Designing a nanobody against a bacterial aldoketomutase

The nanobody covers a patch of bacterial aldoketomutase made mostly of beta strands, with a helix along one side. Hydrophobic side chains lie among polar and charged ones on this surface.

Target sequence: MSMKAKRLLHTRLRISNLEESIKFFTQVLGMNVVRQTKSPRGSVLTFLRIAGSEEEIELCYYPESGKVDVPPDLIHLAFEVDNLEQFGIHSSKLGYPFSDGPTITSSGTKFAFIDGPDGYEIELIERKENDSI

Starting nanobody sequence: QVQLQESGGGLVQAGGSLRLSCAASGQTDSLSAMGWFRQAPGKEREFVALIWLEVSYPYYADSVQGRFTISRDNAETTVYLQMNSLKPEDTAVYYCAALEFGYDAIEGQFKYWGQGTQVTVSS

This is the structural model for those sequences.
């Protein structure tokens, strides 16, 4: 038995527009909707995953809690991409140009940010094959 | 309890089109998605397409992307599969299936299945 958490299962994002958020995470980031559940209050919760990854994003549409407007520098999610420049062309065509970067570190890692719906910041990271060693 | 009834199967020449329908009845408010699987003779059943009912968001297998379109009737729990540019390889029994809220969209978790409708594409 281990006295530590076993897995990060999901991150919930409260969002203002479910269709817009699904389109962003599926079309820009390439995630898939994998299931929907209902909360105890009856709202529909939508779960998305990247194939081959266990972590999920949970989208929660609940307008009774007020406007969603995520301030800058509060939180971001980071996604690995194969080619940052090509990803930037792709995301710009879909209306999500880089909000910051691209930046190249001294180790050769490249990263940039896009602003998702409601102000959820997304970091995009291109690693070299041996960065994890 | 949900019952699914498929219709629209038949014989068509290669390059032709067919439209399948699946009407769901019973406690359809429990459903998060509806979709289609197919099974050709001697092959395993394979995913074709699904639609997430609350958001009308479709998802397709690679083999049918761009040729098939899944849609739903806004007023009733009925889904349609428009199959265009049909190939002999599309010949199969097509099954409607439905997924309840709380379950993953993988074949083994679809609880409700129709009887199947035969689609035959002649060359």
């Amino acid at each position: 038995m281990s006295m530590k958490a076993k897995r990060l299962l999901h991150t919930r994002l409260r969002i203002s527009n479910l269709e817009e958020s699904i389109k962003f995470f599926t079309q820009v980031l390439g995630m898939n909707v994998v299931r929907q559940t209902k909360s105890p209050r009856g709202s529909v919760l939508t779960f998305l995953r990247i194939a081959g990854s266990e972590e999920e994003i949970e989208l929660c549409y609940y307008p009774e809690s007020g406007k969603v407007d995520v301030p800058p520098d509060l939180i971001h999610l980071a996604f690995e991409v194969d080619n940052l420049e090509q990803f930037g062309i792709h995301s710009s065509k879909l209306g999500y140009p880089f909000s910051d970067g691209p930046t190249i570190t001294s180790s050769g890692t490249k990263f940039a940010f896009i602003d998702g719906p409601d102000g959820y910041e997304i970091e995009l990271i291109e690693r070299k094959e041996n960065d994890s060693i | 309890q949900v019952q699914l009834q498929e219709s629209g199967g038949g014989l068509v020449q290669a390059g032709g089109s067919l439209r399948l329908s699946c009407a769901a009845s019973g406690q359809t408010d429990s459903l998060s998605a509806m979709g289609w699987f197919r099974q050709a003779p001697g092959k395993e059943r394979e995913f074709v397409a699904l639609i997430w009912l609350e958001v009308s968001y479709p998802y397709y297998a690679d083999s049918v992307q761009g040729r098939f379109t899944i849609s739903r009737d806004n007023a009733e729990t009925t889904v349609y599969l428009q199959m265009n540019s049909l190939k002999p390889e599309d010949t199969a029994v097509y099954y409607c299936a439905a997924l309840e809220f709380g379950y993953d969209a993988i074949e083994g978790q679809f609880k409700y299945w129709g009887q199947g409708t035969q689609v035959t594409v002649s060359s």

Nothing here is measured in a laboratory: both the structures and the effects of the edits are computed predictions. Residues are numbered sequentially along each chain, without an antibody numbering scheme. Each mutant is made from the best design so far, called the incumbent, and CDR1, CDR2 and CDR3 are the nanobody's binding loops.

1. What do Gly102Trp and Tyr103Gly do together in CDR3? The binder's Gly102 shares a backbone-to-backbone hydrogen bond with target Gln36, while Tyr103 only grazes target Val34 and Arg35. Result: The mutant underperforms badly in silico and is dropped. It has no reliable placement on the target. A bulky tryptophan may disturb the backbone pairing, or the new glycine may loosen the loop, but this mutant cannot separate those effects.

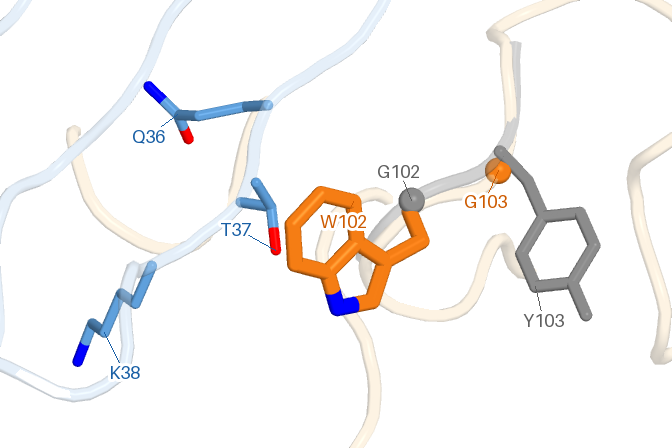
Gly102Trp and Tyr103Gly are shown near target Gln36, Thr37 and Lys38, with old side chains in gray, new ones in orange and target residues in blue. These views use one predicted model apiece and draw its polar contacts as dashes; the text follows the consensus of the predictions, so the two can differ.

2. How does Ser32Asn in CDR1 fare? The binder's serine makes only light contact with target Gln36. Result: The edit is predicted to be very harmful, so serine stays. No dependable arrangement of the complex emerges, and the slight original contact does not explain so large a loss. Perhaps the larger asparagine fits poorly among the nanobody's loops.

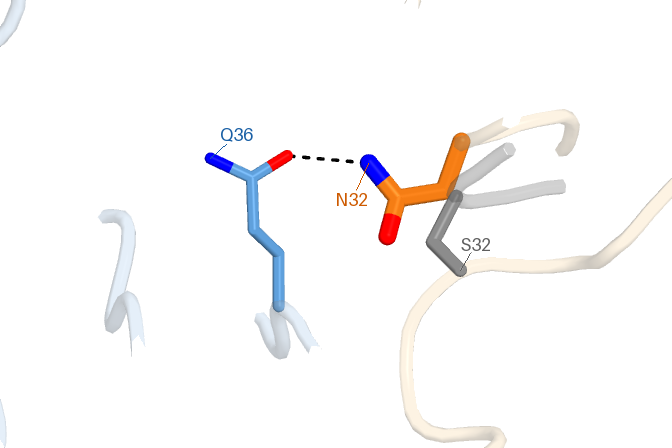
Ser32Asn is shown beside target Gln36.

3. What happens with Gly102Val alone? This is again the CDR3 glycine whose backbone bonds to that of target Gln36. Result: A far weaker binder is expected, and the incumbent stands. How the mutant would sit on the target is uncertain. Valine has the backbone groups needed for the same bond, so the likely trouble is that its branched side chain crowds the target strand or restricts a loop shape that glycine allows.

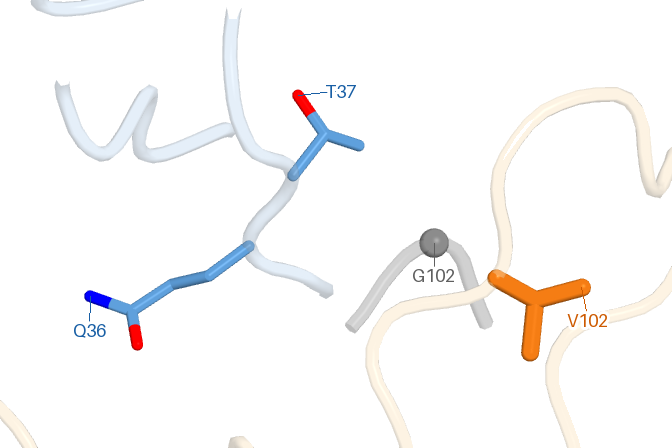
Gly102Val is laid onto the earlier design's pose, next to target Gln36 and Thr37.

4. What comes of pairing Trp52Tyr with Phe101Arg? In CDR2, Trp52 lies along target Val33, Val34, Arg35 and Gln36, and in CDR3, Phe101 rests against target Gln36, Thr37, Lys38 and Val44. Result: In silico, the pair underperforms by a wide margin, and neither edit is kept. The prediction settles on no clear binding geometry. Tyrosine offers less surface than tryptophan, and arginine would bring a positive charge near target Lys38, so either edit or both could be responsible.

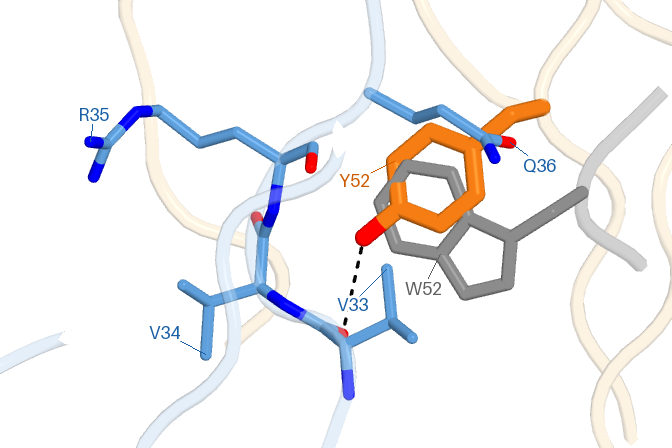
Trp52Tyr is shown with target Val33, Val34, Arg35 and Gln36.

5. What is the effect of Trp52Val by itself? It puts a small hydrophobic side chain in place of the rings that span target Val33 through Gln36. Result: The edit is predicted to be severely harmful, and tryptophan remains. With no trustworthy model of this complex, new contacts cannot be read. Hydrophobic character alone seems insufficient, probably because valine cannot cover the same length of strand.

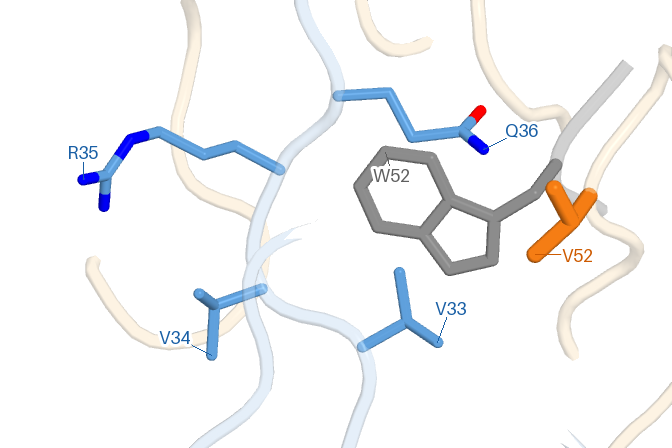
Trp52Val is shown against target Val33 through Gln36.

6. How does Tyr59Leu compare with the incumbent? This CDR2 tyrosine leans on target Asn32. Result: The mutant is expected to be a weaker binder and is set aside. Leu59 only brushes Asn32, suggesting that a flat ring fills this spot better. Elsewhere, binder Ile106 gains contact with target Val34, and binder Asp104 forms a salt bridge with target Arg49 while approaching the similarly charged target Glu56. These shifts may also contribute.

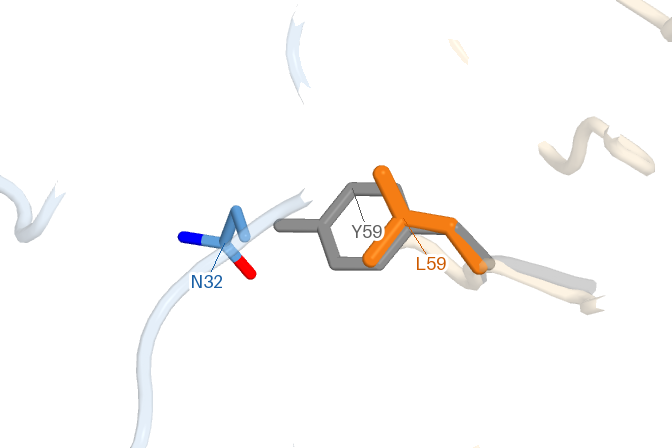
Tyr59Leu is shown beside target Asn32.

7. What does Asp104Tyr do in CDR3? The binder's aspartate forms a salt bridge with target Arg35. Result: This mutant outperforms the starting design in silico and becomes the incumbent. Tyr104 fits against target Val34, Arg35 and Glu56 and forms hydrogen bonds with Arg35 and Glu56. A neutral ring with a hydroxyl probably suits this mixed patch, since it can cover nonpolar atoms and bond to neighbours of either charge.

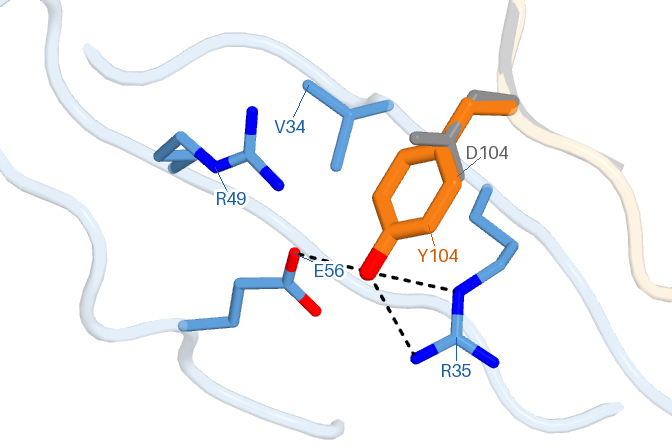
Asp104Tyr is shown among target Val34, Arg35, Arg49 and Glu56.

8. With Tyr104 in place, what follows from Phe101Gly? The binder's phenylalanine contacts target Gln36, Thr37, Lys38 and Val44. Result: The edit is predicted to be highly harmful and is not carried forward. Gly101 retains only faint contact with Gln36 and Thr37 and no longer reaches Lys38 or Val44. The loss of the ring's packing is the likely cause, perhaps compounded by a more flexible loop.

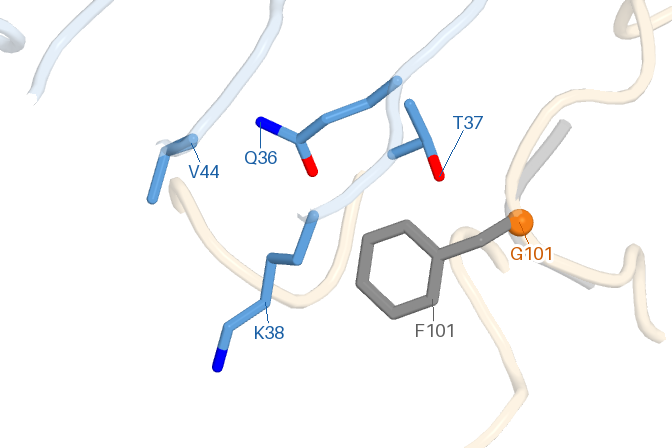
Phe101Gly is shown with target Gln36, Thr37, Lys38 and Val44.

9. How does the design respond to Tyr57Leu in CDR2? The tyrosine touches target Ile22, Thr26 and Val33, with a hydrogen bond to Thr26. Result: A stronger binder is expected, and Leu57 joins Tyr104 in the incumbent. Leucine keeps the contacts with Ile22 and Val33 but gives up Thr26. An aliphatic side chain may fit better where these hydrophobic helix and strand residues meet, and the hydrogen bond appears dispensable.

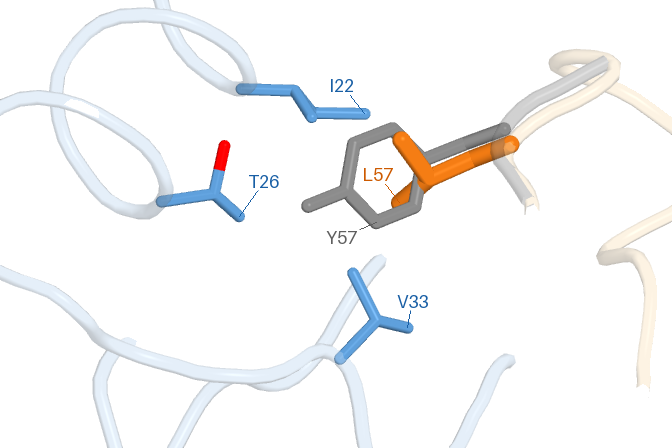
Tyr57Leu is shown near target Ile22, Thr26 and Val33.

10. What does Trp52Gln do to this incumbent? The binder's tryptophan still covers target Val33, Val34, Arg35 and Gln36. Result: The mutant greatly underperforms in silico, so Trp52 is retained. The nanobody cannot be positioned with any certainty. A flexible, polar glutamine apparently fails to stand in for tryptophan, as valine does, which points to a need for a broad, rigid ring system.

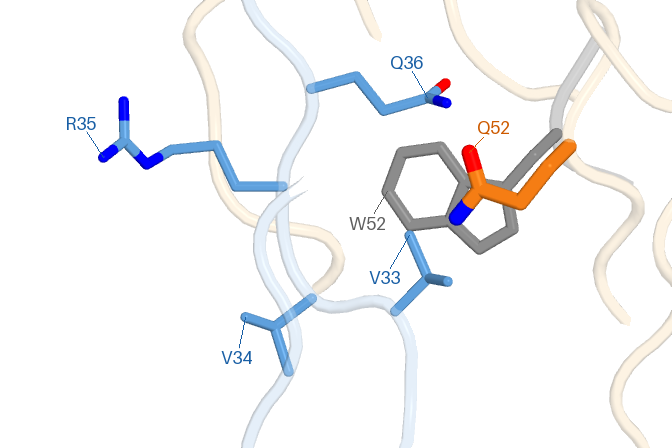
Trp52Gln is shown alongside target Val33 through Gln36.

11. What happens when Tyr59Phe removes a hydroxyl from CDR2? The tyrosine sits against target Asn32. Result: The edit is predicted to be harmless but brings no clear gain, and the incumbent keeps tyrosine. Phe59 maintains the contact with Asn32. Taken with the leucine mutant, this suggests that the ring matters here and the hydroxyl adds little.

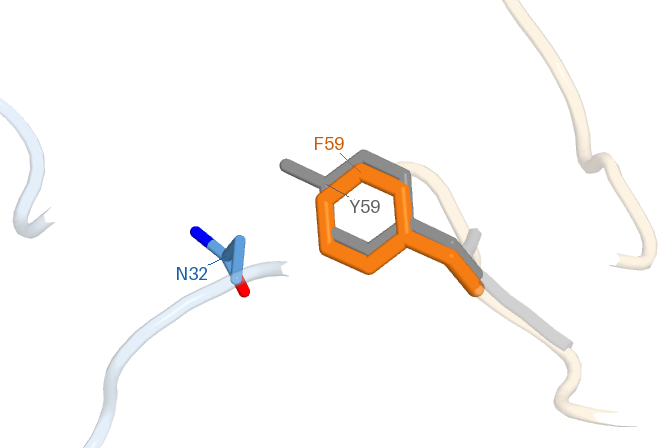
Tyr59Phe is shown next to target Asn32.

12. How does Tyr104Leu fare? The binder's tyrosine lies against target Val34, Arg35 and Glu56, hydrogen bonding to Arg35 and Glu56. Result: The mutant is expected to be a much weaker binder and is discarded. Leu104 still meets Val34 and Arg35, but it loses Glu56 and the hydrogen bonds. Simply being uncharged seems not to be enough, and tyrosine's reach and polar tip probably both count.

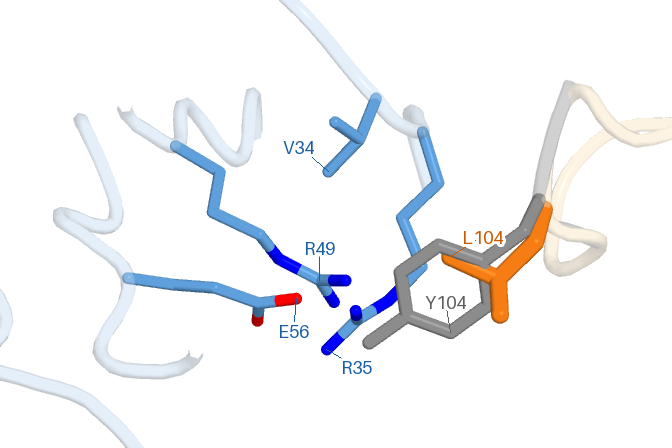
Tyr104Leu is shown with target Val34, Arg35, Arg49 and Glu56.

13. What do Glu54Tyr and Phe101Trp do in combination? Glu54 in CDR2 touches target Val44, while Phe101 in CDR3 lies over target Gln36, Thr37, Lys38 and Val44. Result: Together the edits are predicted to be helpful, and both enter the incumbent. Tyr54 keeps the Val44 contact and also reaches Leu18 on the target helix, while Trp101 meets the same residues as phenylalanine. Larger aromatic surfaces may bury more of the target, though neither edit is tested alone, so neither can take the credit.

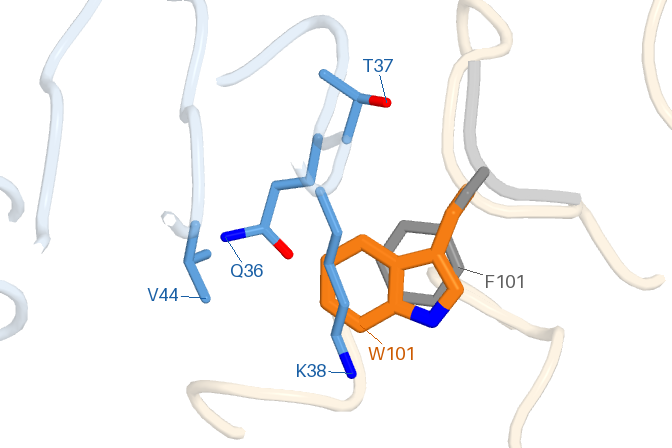
Phe101Trp is shown against target Gln36, Thr37, Lys38 and Val44.

14. What does Tyr59Phe do now that Tyr54 and Trp101 are present? The binder's Tyr59 continues to rest on target Asn32. Result: In silico, the mutant performs about level with the incumbent, which stays unchanged. Phenylalanine again preserves the Asn32 contact, supporting the idea that either ring serves at this position.

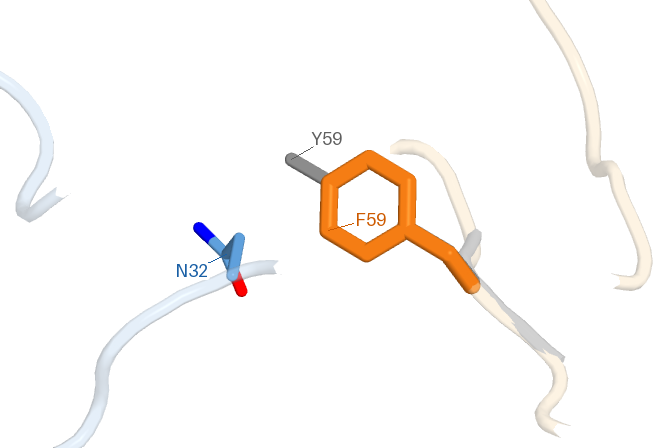
Tyr59Phe is shown with target Asn32.

15. What is the effect of Tyr104Asp, which restores the starting residue? In this incumbent, the tyrosine contacts target Val34, Arg35 and Glu56, with a hydrogen bond to Glu56. Result: The mutant underperforms heavily in silico, and Tyr104 stays. Asp104 touches Val34 and forms salt bridges with target Arg35 and Arg49, but it also sits close to the negative Glu56. Elsewhere, binder Ile106 gains contact with target Val34, and binder Leu57 loses target Val33. Charge repulsion and lost packing probably outweigh the salt bridges.

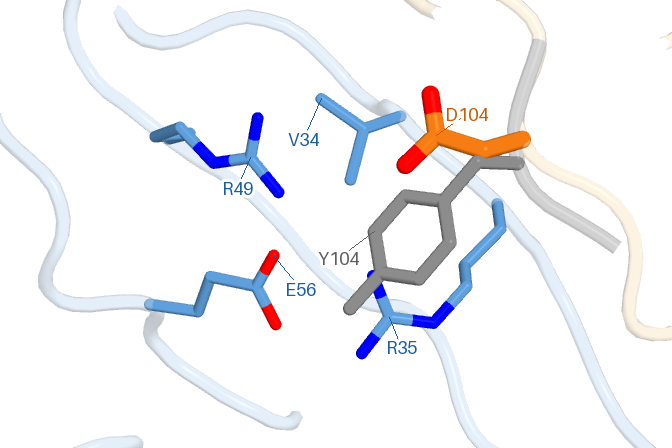
Tyr104Asp is shown amid target Val34, Arg35, Arg49 and Glu56.

The best design overall is mutant 13, which carries Glu54Tyr, Tyr57Leu, Phe101Trp and Asp104Tyr. It is expected to be a far stronger binder than the starting nanobody, and its interface is predicted with confidence.

Final sequence: QVQLQESGGGLVQAGGSLRLSCAASGQTDSLSAMGWFRQAPGKEREFVALIWLYVSLPYYADSVQGRFTISRDNAETTVYLQMNSLKPEDTAVYYCAALEWGYYAIEGQFKYWGQGTQVTVSS

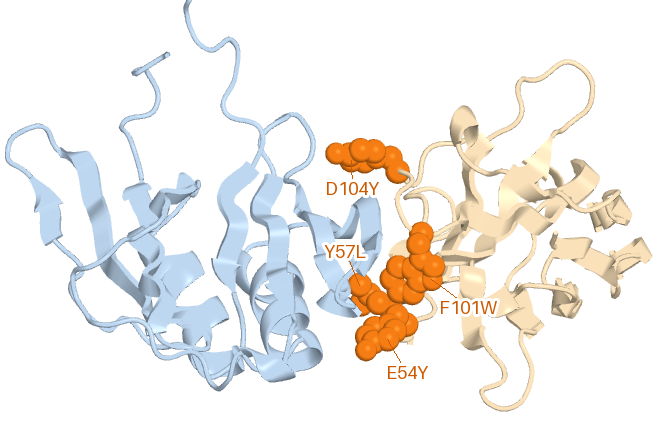
The whole final complex is shown with the target in pale blue, the binder in pale orange and the side chains that differ from the start as orange spheres.

What does this target want from a binder? The predictions favor broad aromatic side chains over the target strand from Asn32 to Lys38, together with backbone hydrogen bonds from binder Gly102 to target Gln36 and from binder Ala105 to target Val34. On the binder, that means tryptophan at 52, a large ring at 101, and tyrosine at 104 to pack against target Val34 and Arg35 while bonding to target Glu56. Binder position 59 accepts tyrosine or phenylalanine against target Asn32.

Toward the helix, the predictions favor hydrophobic contact. Binder Val55 meets target Leu18 and Ile22, and leucine is preferred to tyrosine at binder position 57, where the final model shows it against target Val33. Binder Tyr54 covers target Leu18 and Val44, although its support comes only from the pairing with Trp101.

The binder changes that the predictions disfavor are shrinking Trp52, removing the ring at 59 or 101, enlarging Gly102, replacing Ser32 with asparagine, and placing leucine or aspartate at 104. On a patch of mixed charge like the one facing position 104, a neutral side chain that both packs and forms hydrogen bonds appears to be worth more than salt bridges.